# Mutating a minibinder against UPF0102 protein THEYE_A1950

The target is UPF0102 protein THEYE_A1950 from Thermodesulfovibrio yellowstonii.

Target sequence: MARIELGKEGEKLAIDYLLTKGYKILEKNFRTPFGEIDIIAKDGNFIVIIEVKRRLSDKFGKPELSVNYTKQQKLKKLALYYISMLKKEYPVRFDVIAINDKKIEHIENAFF

Starting binder: MKREFTAEEEAMAAHYGKLLGERFDERRARRVMRMLDRRDLEIILEYVEQNRDKFGGDIDIDGVIRLLRRVLQ

Predicted starting complex, target first:
Amino acid sequence: MARIELGKEGEKLAIDYLLTKGYKILEKNFRTPFGEIDIIAKDGNFIVIIEVKRRLSDKFGKPELSVNYTKQQKLKKLALYYISMLKKEYPVRFDVIAINDKKIEHIENAFF
Amino acid sequence: MKREFTAEEEAMAAHYGKLLGERFDERRARRVMRMLDRRDLEIILEYVEQNRDKFGGDIDIDGVIRLLRRVLQ
């Protein structure tokens, strides 16, 4: 219950941030039989695959912004699922939005 | 003999087997395969070899199999 609510809250904050930056939101919680993508958006001509990370800072460390290799590969596979349904080819970008309390850090082209 | 696939594996392999084999073109197929890791490609190959008859006649599944074998060797 609490974990689910925190995920939805983080995604809402990320969506509000992206709209403020002029992105078009294409999908929220895009689900496939083998995984899901937090947010799919459009920034200019780019289809942007966005992983939302929500952390509470501990007293002694920085929030982790990187996406591990296994998750990167899963997101690529899921992105392929999404773009295979489109009529037109678009360049694809993978971003991270990290939320620490209400502070948002947006890493464009976090991996590929 | 006959490999069993999880529901997730089957859904993934059926989808990408079809995507790779629709209007099969080796250059396009290689671009698609670059978005998939080796483990996924292995699962796809195992699935399509075992389930050839589940793909429609407009799907060049034999072309997909030949390319996957080449890529994974």

All structures and binding effects here are computed predictions, not measurements.

## p.Glu9Gln/p.His15Phe

With p.Glu9Gln/p.His15Phe, the binder is predicted to grip the target better than the starting design. Binder position 9 makes no stable contact either way. Phe15, also in the first helix, takes over the histidine's contact with target Tyr81, though binder Tyr16 stops packing against that residue. A less polar ring plausibly suits this aromatic neighbor, but the two mutations cannot be separated. The double mutant becomes the template.

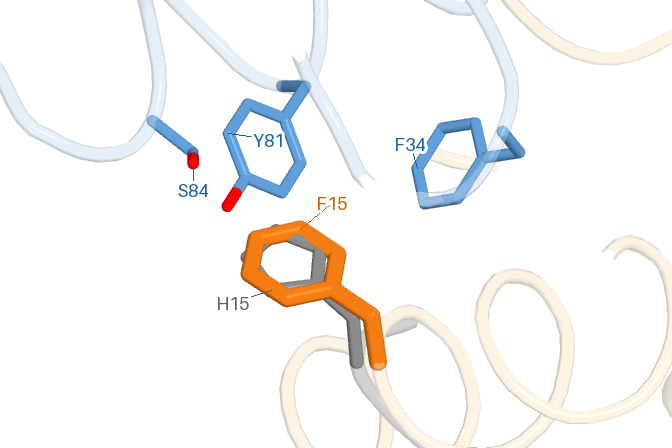
p.His15Phe beside target Phe34, Tyr81 and Ser84, with the old side chain gray, the new one orange and target residues blue. Throughout, dashed lines are the polar contacts of just the one model drawn; the discussion ignores those that don't recur across predictions.

## p.Tyr16Leu/p.Leu36Phe

The binder bearing p.Tyr16Leu/p.Leu36Phe falls far short of the template in the prediction. Binder Tyr16 touches target Phe34, Lys77 and Leu80 and hydrogen-bonds to the backbone of Lys77 and Tyr81. Leucine, shorter and without a hydroxyl, only grazes Leu80. In the binder's loop, Phe36 keeps the old contacts with target Lys77 and Leu80. Losing the tyrosine looks like the main cost, although Phe36 may contribute. The template stays.

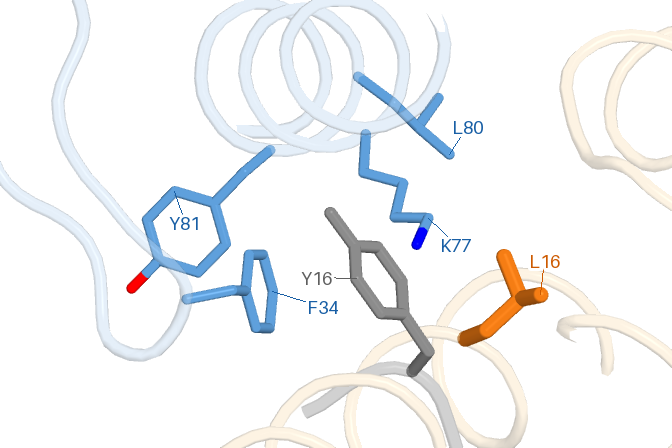
p.Tyr16Leu with target Phe34, Lys77, Leu80 and Tyr81.

## p.Met12Ile/p.Leu36Phe

Relative to the template, p.Met12Ile/p.Leu36Phe greatly weakens the predicted association, and no reliable bound arrangement emerges. In the template, binder Met12 rests against target Phe34, and Leu36 against target Lys77 and Leu80. Branched isoleucine may lack methionine's reach, or phenylalanine may crowd the loop. Phe36 features in both losing mutants, which is suggestive but not proof. Neither mutation is kept.

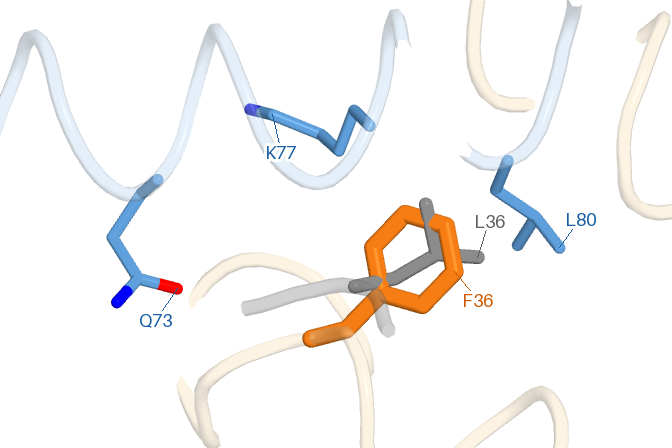
p.Leu36Phe near target Gln73, Lys77 and Leu80.

## p.Val32Ile

The p.Val32Ile mutant seems, in the model, to bind more strongly than the template. Both side chains reach from the binder's second helix to target Leu80, and isoleucine's extra carbon probably makes that nonpolar contact snugger. A salt bridge also appears between binder Arg31 and target Glu89, so some benefit may be indirect. This is the new template.

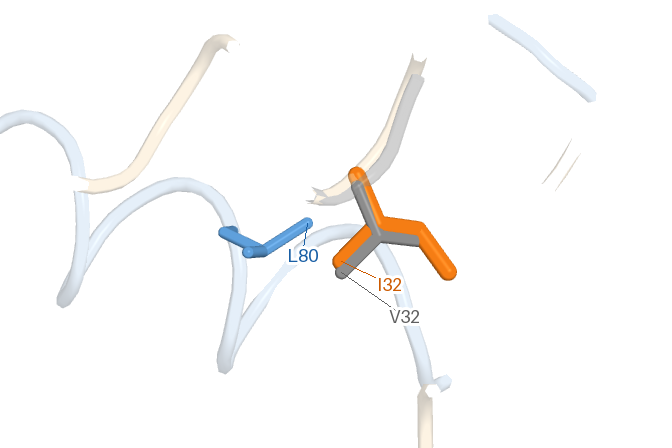
p.Val32Ile next to target Leu80.

## p.Glu8Arg/p.Met35Gln

With p.Glu8Arg/p.Met35Gln, the binder is expected to grip far worse, and its placement becomes uncertain. The template's Glu8 lies against target Phe34, and its Met35 against target Lys76 and Leu80. Arginine reverses a charge near a lysine-rich stretch of the target, while glutamine brings a polar amide to a greasy contact. Either could hurt, and both are dropped.

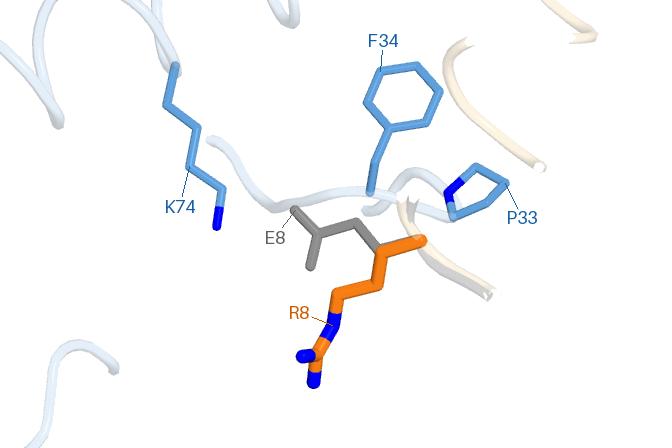
p.Glu8Arg laid onto the template's pose, with target Pro33, Phe34 and Lys74.

## p.Glu8Ile

The binder bearing p.Glu8Ile badly underperforms the template in the prediction, again without a dependable docking position. Isoleucine might look like a natural partner for target Phe34, but glutamate apparently offers something more, perhaps a negative charge near target Lys74 and Lys77. That would fit the arginine mutant too, although no salt bridge is seen for binder Glu8. The glutamate stays.

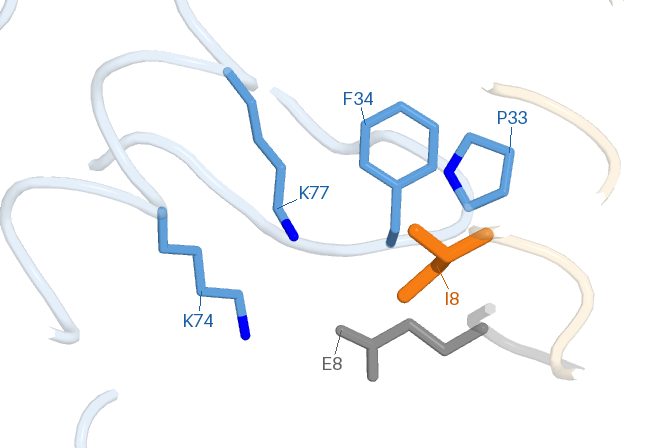
p.Glu8Ile superimposed on the template's pose, with target Pro33, Phe34, Lys74 and Lys77.

## p.Tyr16Arg/p.Ile32Met

Relative to the template, p.Tyr16Arg/p.Ile32Met sharply weakens the modelled association, leaving no trustworthy complex. Arginine can donate hydrogen bonds, but it replaces the binder's ring between target Phe34 and Leu80 with a flexible, charged chain. Methionine at least keeps position 32 nonpolar beside target Leu80. I suspect the arginine more, though the pair does not isolate it. The template is unchanged.

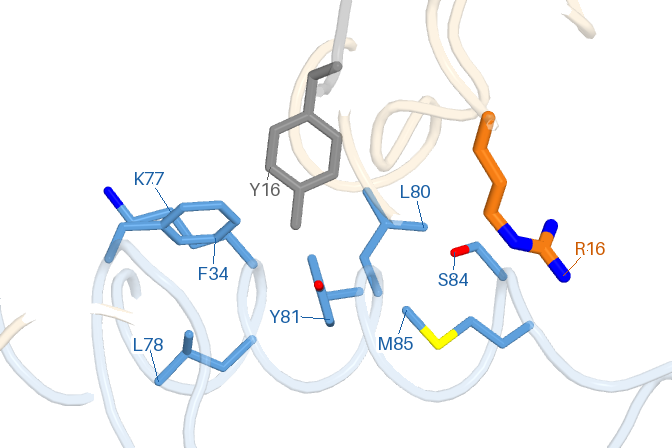
p.Tyr16Arg placed on the template's pose, among target residues including Phe34, Lys77, Leu80 and Tyr81.

## p.Phe15Ile

The p.Phe15Ile mutant is predicted to bind less strongly than the template. In this template, binder Phe15 touches both target Phe34 and Tyr81, whereas isoleucine reaches only Tyr81. Binder Leu19 and Asp37 also lose target Leu80 and Gln73, respectively, and gains elsewhere, including a salt bridge from binder Arg23 to target Glu89, do not compensate. A flat ring seems to suit this aromatic patch better, so Phe15 remains.

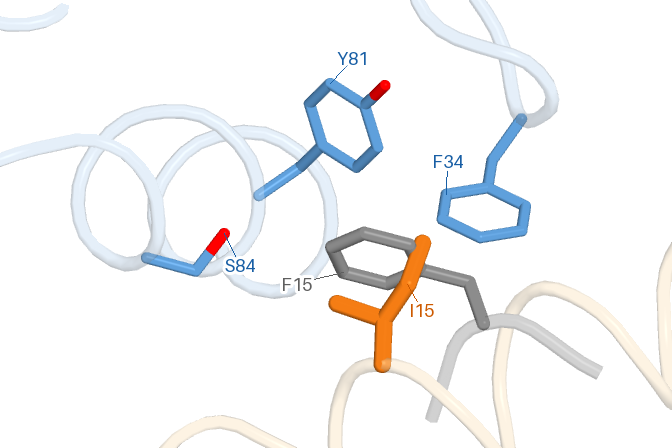
p.Phe15Ile with target Phe34, Tyr81 and Ser84.

## p.Asp37Gln

With p.Asp37Gln, the computed grip is much worse. This binder loop residue touches target Gln73 before and after, so the contacts do not explain the drop. Aspartate's charge may complement the nearby target lysines, or its short side chain may help shape the loop. The template keeps Asp37.

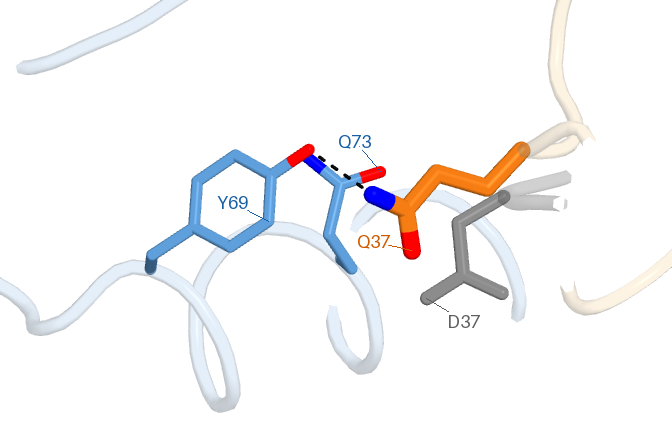
p.Asp37Gln beside target Tyr69 and Gln73.

## p.Tyr16Trp

The binder bearing p.Tyr16Trp is predicted to do far worse than the template, with no convincing binding mode. Tryptophan is aromatic, but it is bulkier and lacks the hydroxyl that can reach the target backbone at Lys77 and Tyr81. Together with the leucine and arginine mutants, this suggests a site that needs tyrosine's particular shape and hydrogen bonding. Tyr16 stays.

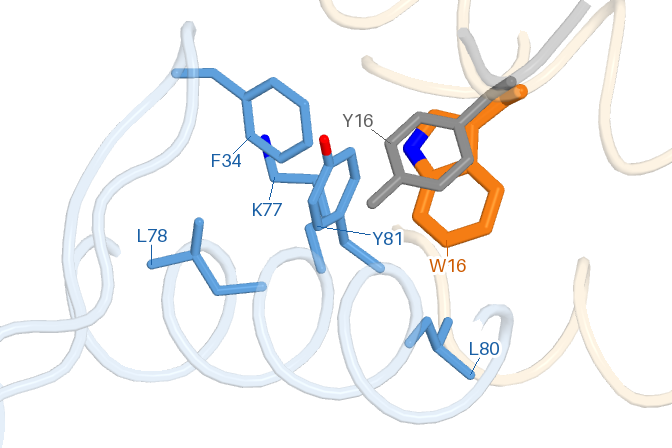
p.Tyr16Trp with target Phe34, Lys77, Leu78, Leu80 and Tyr81.

## p.Phe15Tyr

Relative to the template, p.Phe15Tyr leaves the predicted association about the same. Binder Tyr15 keeps target Tyr81 and gains a hydrogen bond to Ser84, but loses Phe34. Binder Tyr16 also regains its packing against target Tyr81. The gains and the loss may roughly cancel, and Phe15 is retained.

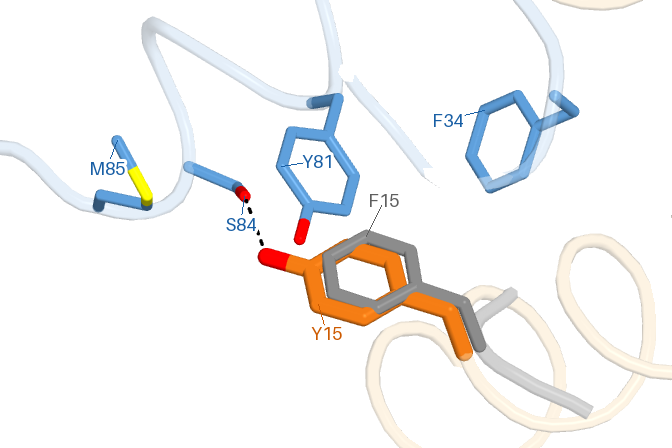
p.Phe15Tyr near target Phe34, Tyr81, Ser84 and Met85.

## p.Met35Tyr

It seems from the prediction that p.Met35Tyr binds more strongly than the template. Binder Met35, in the second helix, contacts target Lys76 and Leu80. Tyrosine keeps both and extends to Ile83 and Phe112, while its backbone hydrogen-bonds to that of target Lys77. Binder Tyr16 also picks up packing against target Tyr81. The ring probably helps by covering nonpolar surface that methionine leaves unused. This mutant becomes the template.

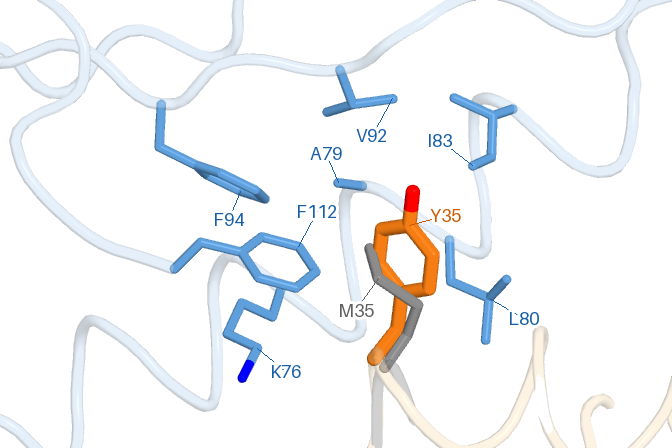
p.Met35Tyr among target residues including Lys76, Leu80, Ile83 and Phe112.

## p.Tyr35Asn/p.Leu36Ile

With p.Tyr35Asn/p.Leu36Ile, the binder is modelled to grip far worse, and cannot be placed reliably. Small, polar asparagine is unlikely to cover target Leu80, Ile83 and Phe112 as tyrosine does. Isoleucine also moves the branch point of the binder residue facing target Lys77 and Leu80. Their shares of the loss are unknown, and neither is kept.

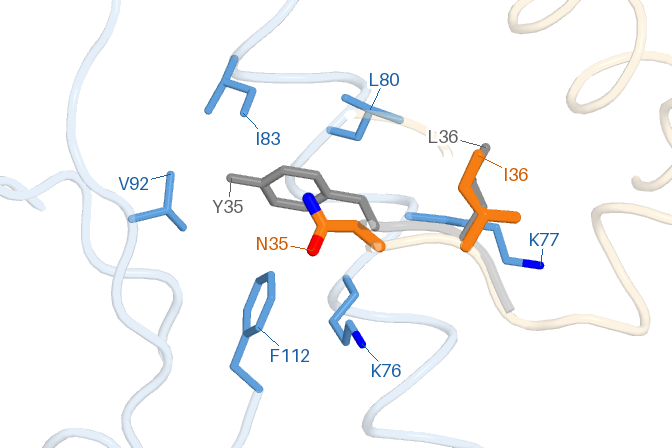
p.Tyr35Asn/p.Leu36Ile laid onto the template's pose, with target residues including Lys76, Lys77, Leu80, Ile83 and Phe112.

## p.Met12Asn/p.Tyr35Phe

The binder bearing p.Met12Asn/p.Tyr35Phe trails the template by a wide predicted margin and has no well-defined bound position. Asparagine shortens the binder side chain facing target Phe34 and makes it polar. Phenylalanine preserves the ring at position 35 and removes only the hydroxyl. Asn12 is the likelier cause, but a role for that hydroxyl cannot be excluded. The template stands.

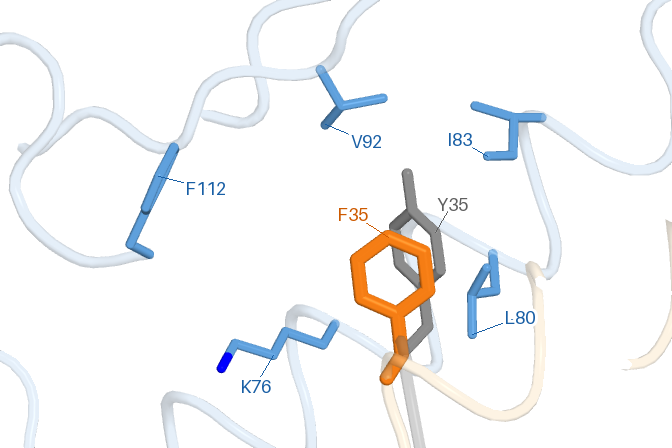
p.Tyr35Phe with target Lys76, Leu80, Ile83, Val92 and Phe112.

## p.Phe15Leu/p.Asp37Tyr

Relative to the template, p.Phe15Leu/p.Asp37Tyr severely weakens the computed association, and no credible complex forms. Leucine removes the binder's ring beside target Tyr81, and tyrosine replaces the small acid beside target Gln73. Earlier single mutants that removed the ring or the acid each lost ground, so both mutations may contribute. Both are discarded.

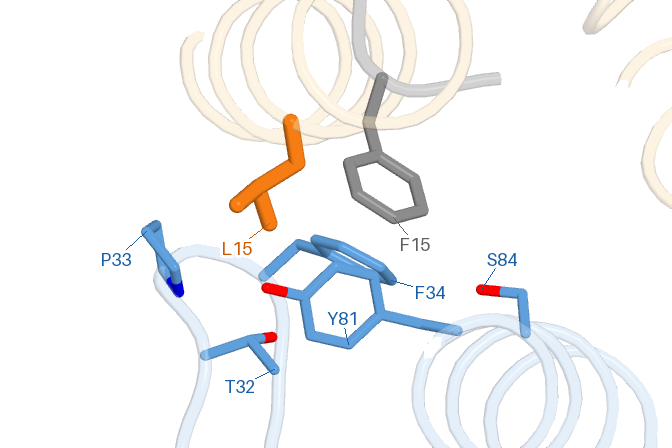
p.Phe15Leu near target Thr32, Pro33, Phe34, Tyr81 and Ser84.

## p.Ile32Arg

The p.Ile32Arg mutant is expected to bind about as strongly as the template. Arginine still touches target Leu80, presumably using its nonpolar stem while the charged tip stays in water. Binder Tyr35 gains target Ala79, and binder Tyr16 loses its packing against target Tyr81. Position 32 thus seems to tolerate charge if enough hydrocarbon meets Leu80. Ile32 is retained.

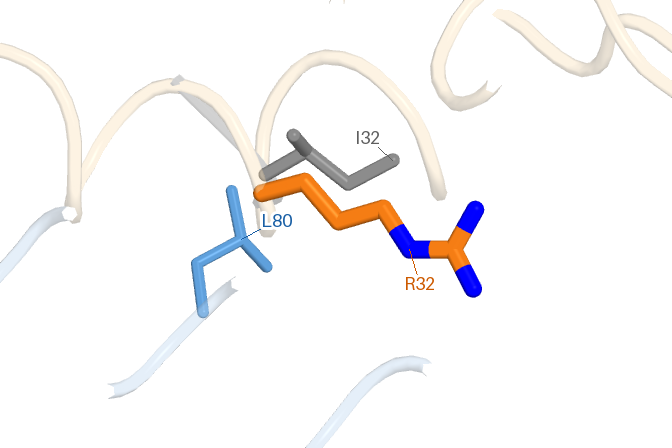
p.Ile32Arg beside target Leu80.

## What this target wants from a binder

The best design carries p.Glu9Gln/p.His15Phe/p.Val32Ile/p.Met35Tyr. It is predicted to bind far better than the starting design, with a confidently modelled interface.

Final binder: MKREFTAEQEAMAAFYGKLLGERFDERRARRIMRYLDRRDLEIILEYVEQNRDKFGGDIDIDGVIRLLRRVLQ

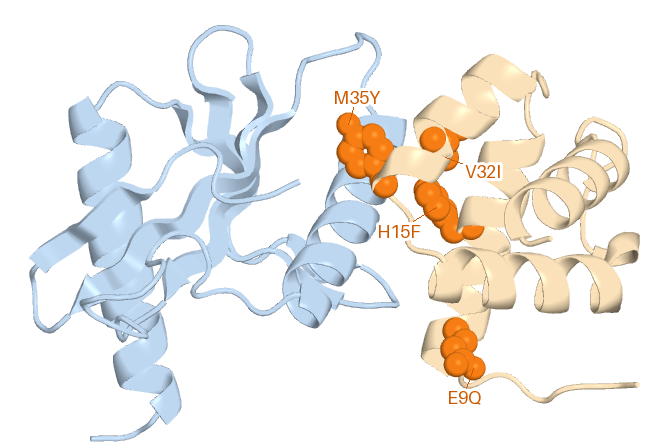
The final complex, with the target pale blue, the binder pale orange and side chains that differ from the start as orange spheres.

The predictions favor a binder that surrounds target Leu80 with Tyr16, Leu19, Ile32, Tyr35 and Leu36. Tyr16 appears especially demanding, combining ring packing with hydrogen bonds to the target backbone. Position 35 does best with tyrosine, which reaches target Ile83 and Phe112. Position 15 favors phenylalanine or tyrosine against target Tyr81, while position 32 accepts isoleucine or arginine.

Around this core, the predictions favor keeping binder Glu8 by target Phe34 and Asp37 by target Gln73. Binder Asp40 and Arg31 form salt bridges with target Lys77 and Glu89, though neither was mutated. Keeping binder Met12 and Leu36 is prudent, but they were only changed in pairs.

They argue against replacing Tyr16, even with another aromatic, removing the acids at 8 and 37, or putting an aliphatic residue at 15. Polar amides at 12 and 35 also look unfavorable, with the caveat that each came with a second mutation.